# Substitutions in a minibinder against MazG

A helical tryptophan is the most distinctive residue of the site considered here on MazG, a nucleoside triphosphate pyrophosphohydrolase/pyrophosphatase from Bacteroidota. With neighbouring phenylalanines and aliphatic residues, it forms a hydrophobic surface bordered by charges.

Target sequence: MEAEIENLDQDKTEKEFGDVLFSIINAARLYKVNPDNALERTNQKFIFRFNYMERKVKEQGRSLKEMTLDEMEAIWQEAKRV

Starting 74-residue minibinder: DSINVDALSDEEARALAAALYNQIVAIRNRVEALETPEGKERAENMDRFLEVFEKEMETGPPKSVAKRILSFFE

Structure prediction before any mutation:
Amino acid sequence: MEAEIENLDQDKTEKEFGDVLFSIINAARLYKVNPDNALERTNQKFIFRFNYMERKVKEQGRSLKEMTLDEMEAIWQEAKRV
Amino acid sequence: DSINVDALSDEEARALAAALYNQIVAIRNRVEALETPEGKERAENMDRFLEVFEKEMETGPPKSVAKRILSFFE
Repeated sequence: MEAEIENLDQDKTEKEFGDVLFSIINAARLYKVNPDNALERTNQKFIFRFNYMERKVKEQGRSLKEMTLDEMEAIWQEAKRV
Repeated sequence: DSINVDALSDEEARALAAALYNQIVAIRNRVEALETPEGKERAENMDRFLEVFEKEMETGPPKSVAKRILSFFE
């Protein structure tokens, strides 16, 4: 019962997000920004920082499984400065 | 420039955190799809990274969690 109502609300939410995304794409065209390239740059930035963290943890003789979120955040902030 | 997470409702903050989590999952899947030993190892490390966020999303205040995940993309 409530799950079906929530699914109907989810469909409306997805359509609203679609309209917002369409507006962002149109704005990107006006400013000559390619949204696919912008997203790819963000993905590559994330991968670079993740690789930095992997190297630092390995240099310490540790594994990511042993780390807390606070420890990961500290190394990630270092990666932002490189 | 930054999203004002404090202006969100708790439900909106949970949705933002989930969307960012799913973006990390998409990156993880791209890395695994390279089908190299390095890509497989990085994907496994990303799985452990994601497990930490899963715990935070279960237990933490929604706005605090959303801010933490968002900071990894900024």

All structures and binding outcomes are computed estimates, untested by experiment. Each candidate is made from the incumbent, the best design so far, and compared with it.

## E74->D

In simulations of the complex, E74->D is predicted to bind about as favorably as the incumbent. The binder's terminal residue keeps a backbone hydrogen bond to target R49, which probably makes side-chain length unimportant. The starting design stays.

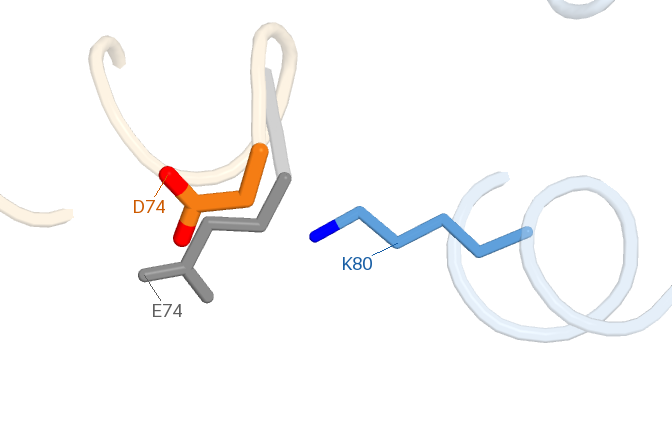
E74->D beside target K80, with the old side chain gray, the new one orange and target residues blue. Here and below, any dashes link polar atoms that lie close in one sampled model; the text follows the consensus of the predictions, so the two can differ.

## F49->Y and V52->I

The F49->Y, V52->I candidate is predicted to bind less tightly and is set aside. In the incumbent's second helix, F49 lies against target F50, M53, M72 and W76, and V52 against target L69 and M72. An added hydroxyl or extra bulk may fit this hydrophobic patch poorly, but the candidate cannot be placed reliably enough to tell.

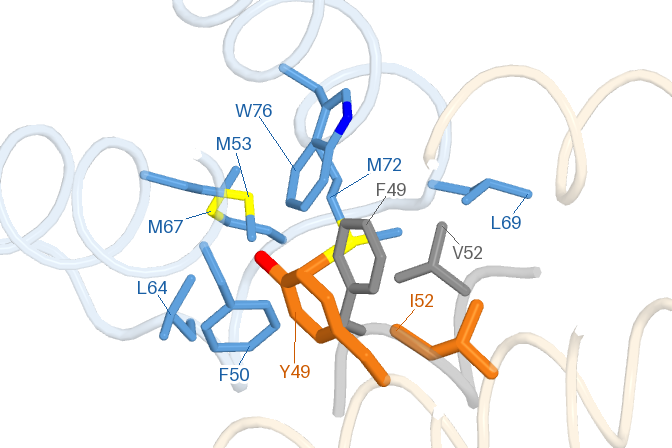
F49->Y and V52->I among target F50, M53, L69, M72 and W76.

## I27->N and R42->V

Predicted binding after I27->N and R42->V is greatly reduced, so neither is kept. Binder I27, in helix 1, rests on target N43, F46 and I47, while R42, in helix 2, engages target F50, N51 and E54. The new arrangement is uncertain. A polar amide on hydrophobic surface could be costly, as could losing the polar bonds at position 42.

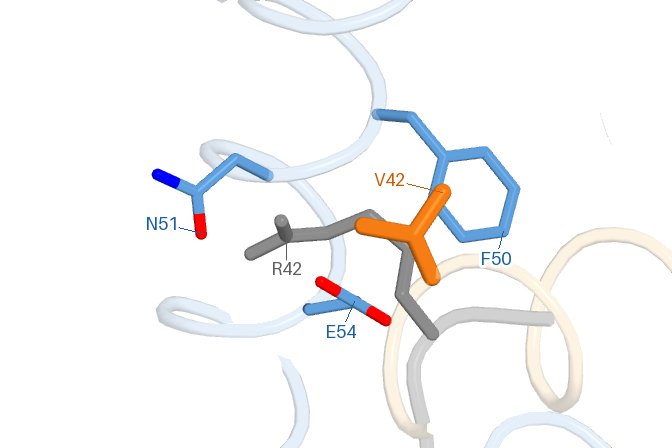
R42->V laid onto the earlier design's pose, beside target F50, N51 and E54.

## R48->Y

In the modelled complex, R48->Y binds far more favorably and becomes the incumbent. The helix 2 arginine holds its positive charge close to target K65. Tyrosine keeps that packing, adds target L64 and hydrogen-bonds to the backbone of target M67. Relief of repulsion and the new contacts plausibly both contribute.

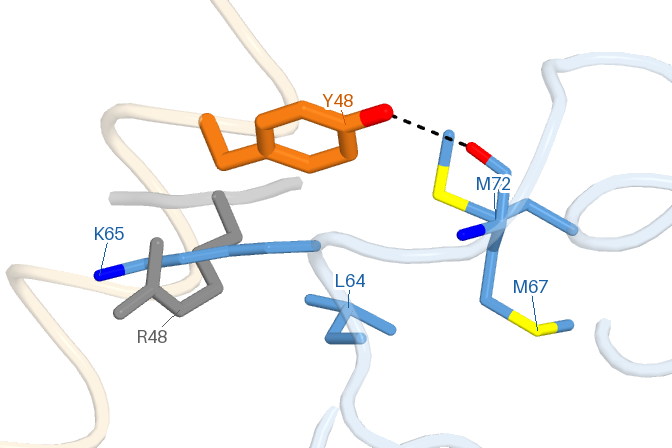
R48->Y with target L64, K65, M67 and M72.

## R30->Q and G60->K

The R30->Q, G60->K candidate is expected to bind more tightly, and both substitutions are carried forward. In helix 1, position 30 exchanges a salt bridge with target E40 for glancing contact with E40, N43 and Q44. Loop position 60 has no stable contact before or after. Binder Y48 gains packing against target M72, but the local contacts do not explain the improvement.

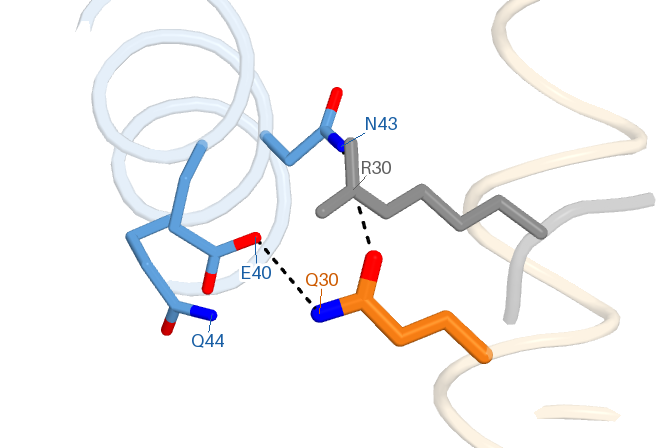
R30->Q near target E40, N43 and Q44.

## E11->W

Computed binding after E11->W is reduced, and the incumbent stands. The helix 1 glutamate grazes target E16, whereas tryptophan finds no lasting partner for its large ring. Binder Y48 also loses target M72, so the cost may be indirect.

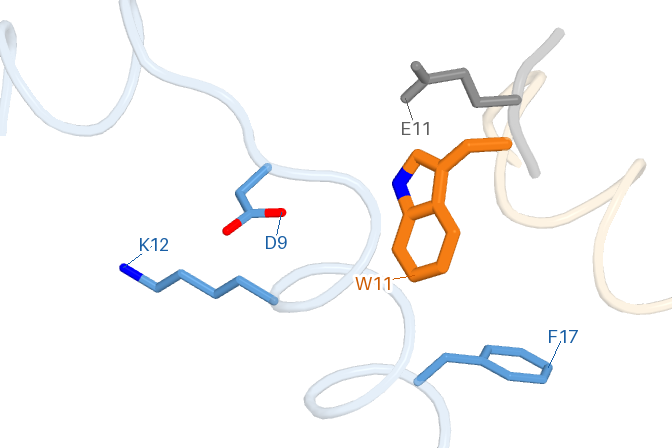
E11->W near target D9, K12 and F17.

## R42->K and M46->T

In simulations, the R42->K, M46->T candidate is predicted to bind less favorably and is dropped. Lysine preserves the hydrogen bond to target N51 and salt bridge with E54, but not arginine's packing. Threonine only brushes target F50, where methionine covers F46 and F50. The binder shifts, losing contacts with target F17, I47 and M72, although its Y48 gains a hydrogen bond to the K65 backbone. Thinner hydrophobic coverage is a likely cause.

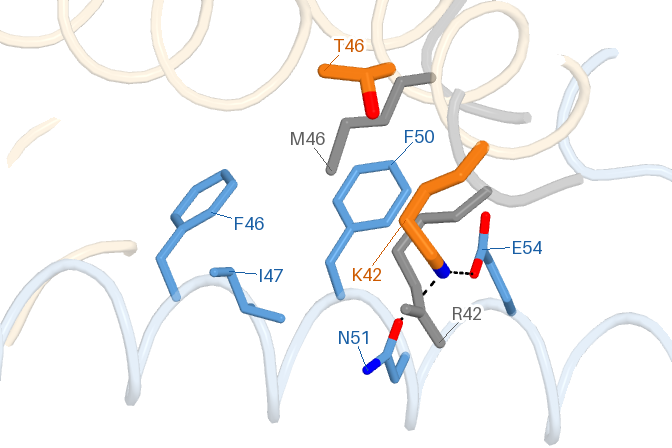
R42->K and M46->T facing target F46, I47, F50, N51 and E54.

## E12->Q and E74->Q

The E12->Q, E74->Q candidate is predicted to bind about as tightly as the incumbent, which stays. Binder Q12, in helix 1, replaces a like-charge approach to target E16 with packing. Terminal Q74 skims target R49 and K80, as glutamate does, and also K45. These charges may be too peripheral to matter much.

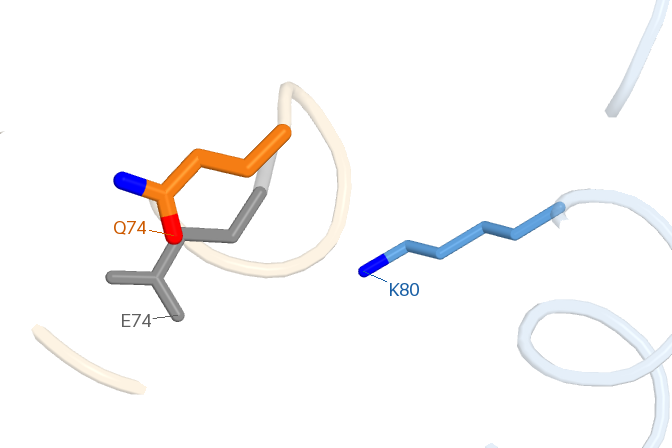
E74->Q beside target K80.

## A19->V and F72->L

Modelled binding after A19->V and F72->L is essentially unchanged, and neither is retained. Either residue at binder position 19 meets target F17. In helix 3, leucine keeps target W76, trades L69 and E73 for F46, and adds a backbone hydrogen bond to R49. Binder S71 gains hydrogen bonds to target Q77 and K80, so gains may offset losses.

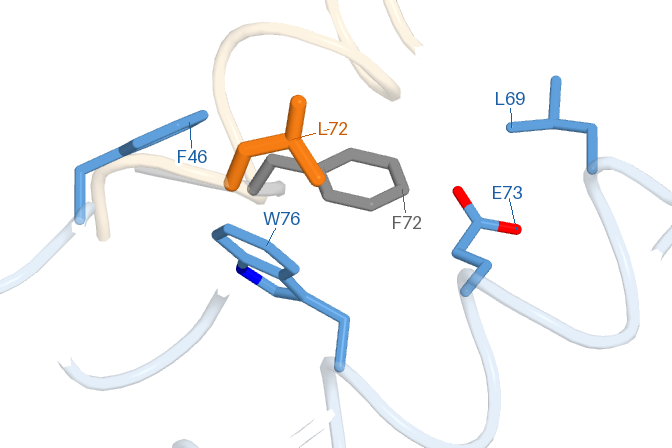
F72->L among target F46, L69, E73 and W76.

## F73->A

In complex with the target, F73->A is predicted to bind less favorably and is discarded. The helix 3 phenylalanine leans on target F46, which alanine's methyl group does not reach. Binder Y48 and F49 also lose target M72 and M53, respectively. Although binder F72 picks up M72, position 73 appears to need bulk.

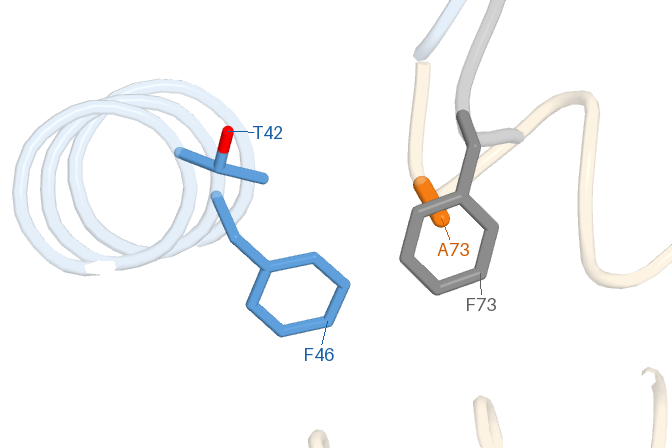
F73->A opposite target T42 and F46.

## E56->S and F73->W

The E56->S, F73->W candidate is expected to bind about as tightly, leaving the incumbent in place. Serine in helix 2 maintains contact with target L69, and tryptophan spans target T42 as well as F46. The binder shifts, however, and its V31, M46 and F49 each lose packing, perhaps cancelling any benefit of the larger ring.

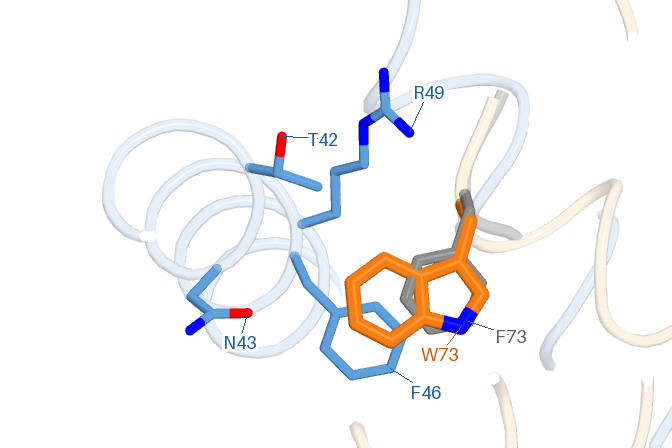
F73->W with target T42, N43, F46 and R49.

## E11->V and V52->M

Predicted binding after E11->V and V52->M is reduced, and the pair is rejected. Binder V11 loses glutamate's faint contact with target E16, while binder M52 keeps target L69 but loses M72. Compact valine may suit position 52 better, although replacing E11 is also predicted to be unfavorable in the earlier E11->W candidate.

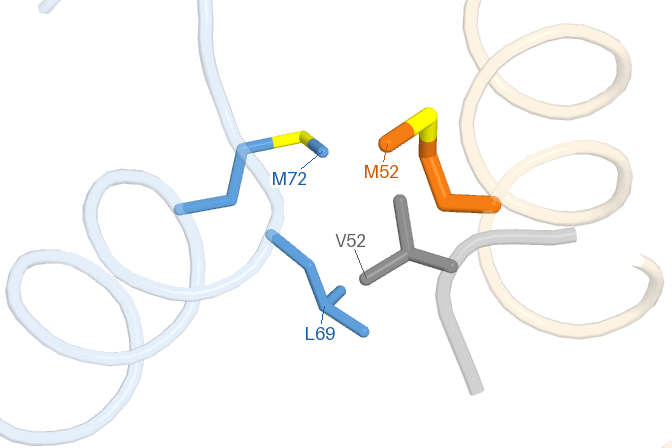
V52->M beside target L69 and M72.

## N29->E and E74->Q

In simulations, the N29->E, E74->Q candidate is predicted to bind about as favorably and is not adopted. Position 29, in helix 1, makes no persistent contact in either form, and position 74 still only grazes target R49 and K80, consistent with little effect.

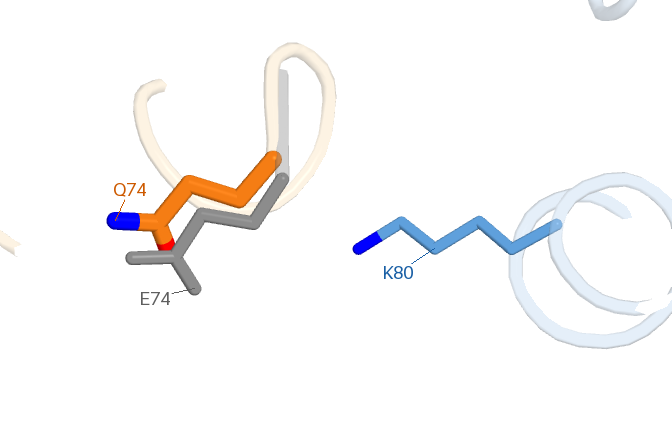
E74->Q near target K80.

## R42->T and F53->L

The R42->T, F53->L candidate is predicted to bind more tightly and becomes the incumbent. Threonine gives up target N51 and the salt bridge, yet packs against target F50 and E54 and hydrogen-bonds to E54. Leucine, also in helix 2, preserves contact with target L69. Binder F72 and F73 gain backbone hydrogen bonds to target R49 and K45, respectively, while packing against target F17 and M53 is lost. Smaller side chains may let helix 3 settle better, but neither substitution can be credited alone.

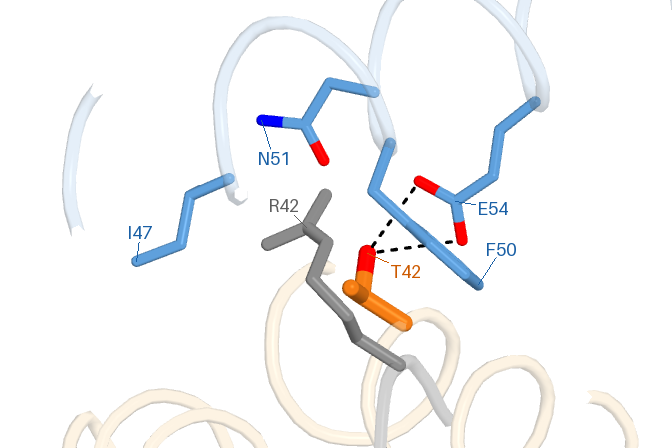
R42->T facing target I47, F50, N51 and E54.

## E12->I and Y48->I

Computed binding after E12->I and Y48->I is reduced, so the incumbent holds. Binder I12 gains packing against target E16. Binder I48 still meets target L64 and K65 but lacks a hydroxyl for the M67 backbone, and binder F72 loses its bond to target R49. The missing hydrogen bonds plausibly outweigh the added packing.

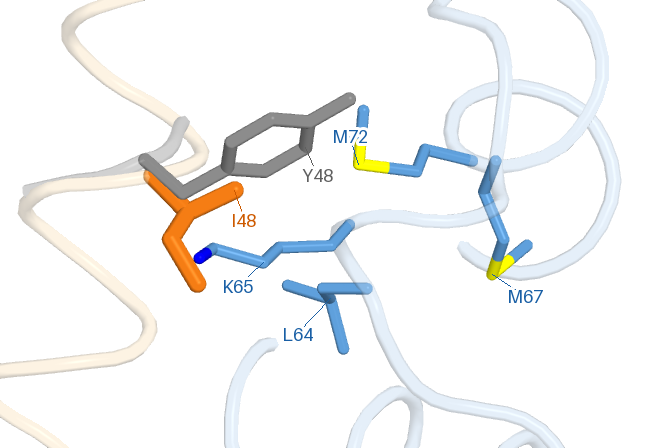
Y48->I with target L64, K65, M67 and M72.

## L16->V

In the modelled complex, L16->V binds about as favorably and is not kept. Neither side chain at this helix 1 position touches the target consistently, which probably explains the tolerance.

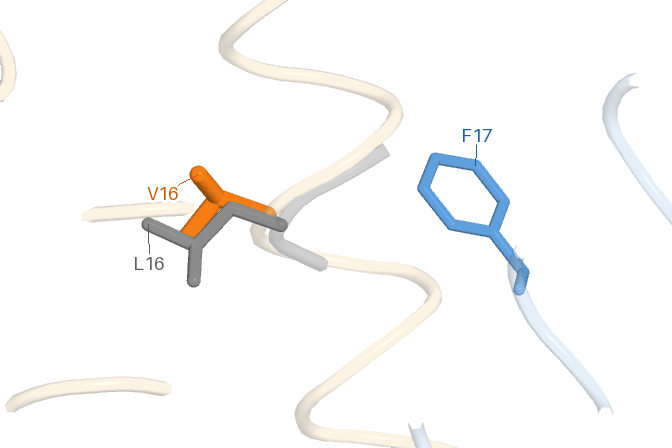
L16->V near target F17.

## The preferred design and its interface

The best design overall carries R30->Q, R42->T, R48->Y, F53->L and G60->K. Its interface is modelled with confidence, and it is predicted to bind far more favorably than the start.

Final sequence: DSINVDALSDEEARALAAALYNQIVAIRNQVEALETPEGKETAENMDYFLEVLEKEMETKPPKSVAKRILSFFE

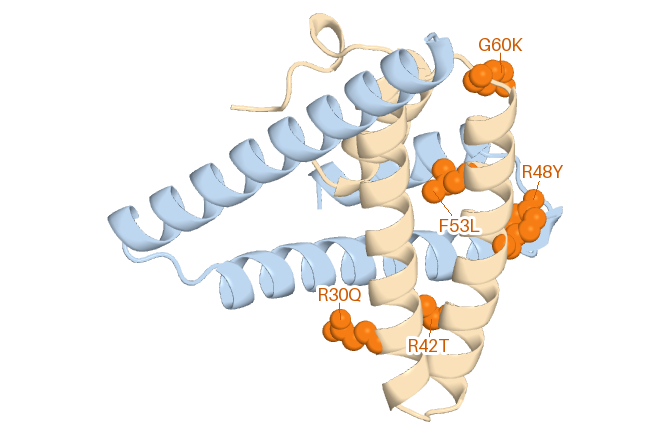
The final complex, with the target pale blue, the binder pale orange and side chains that differ from the start as orange spheres.

The predictions favor a hydrophobic centre in which binder I24, I27, V31, M46 and F73 cover target F46 and I47, while binder F49, V52 and L53 cover target F50, L69 and M72. Position 73 appears to need a large ring, whereas 72 tolerates leucine against target W76. At the rim, binder Q23 and N45 hydrogen-bond to target N43 and E54, and binder R68 pairs with target D70 and E73.

The clearest predicted preference is tyrosine at binder position 48, a neutral side chain that both packs and bonds to the target backbone. Position 42 likewise seems best served by packing combined with a polar bond, as threonine provides. The predictions argue against positive charge beside target K65, truncation of binder F73 and hydrophobic replacements for binder E11. More tentatively, since the evidence comes from paired substitutions, they disfavor added polarity at binder positions 27, 46 and 49 and extra bulk at 52.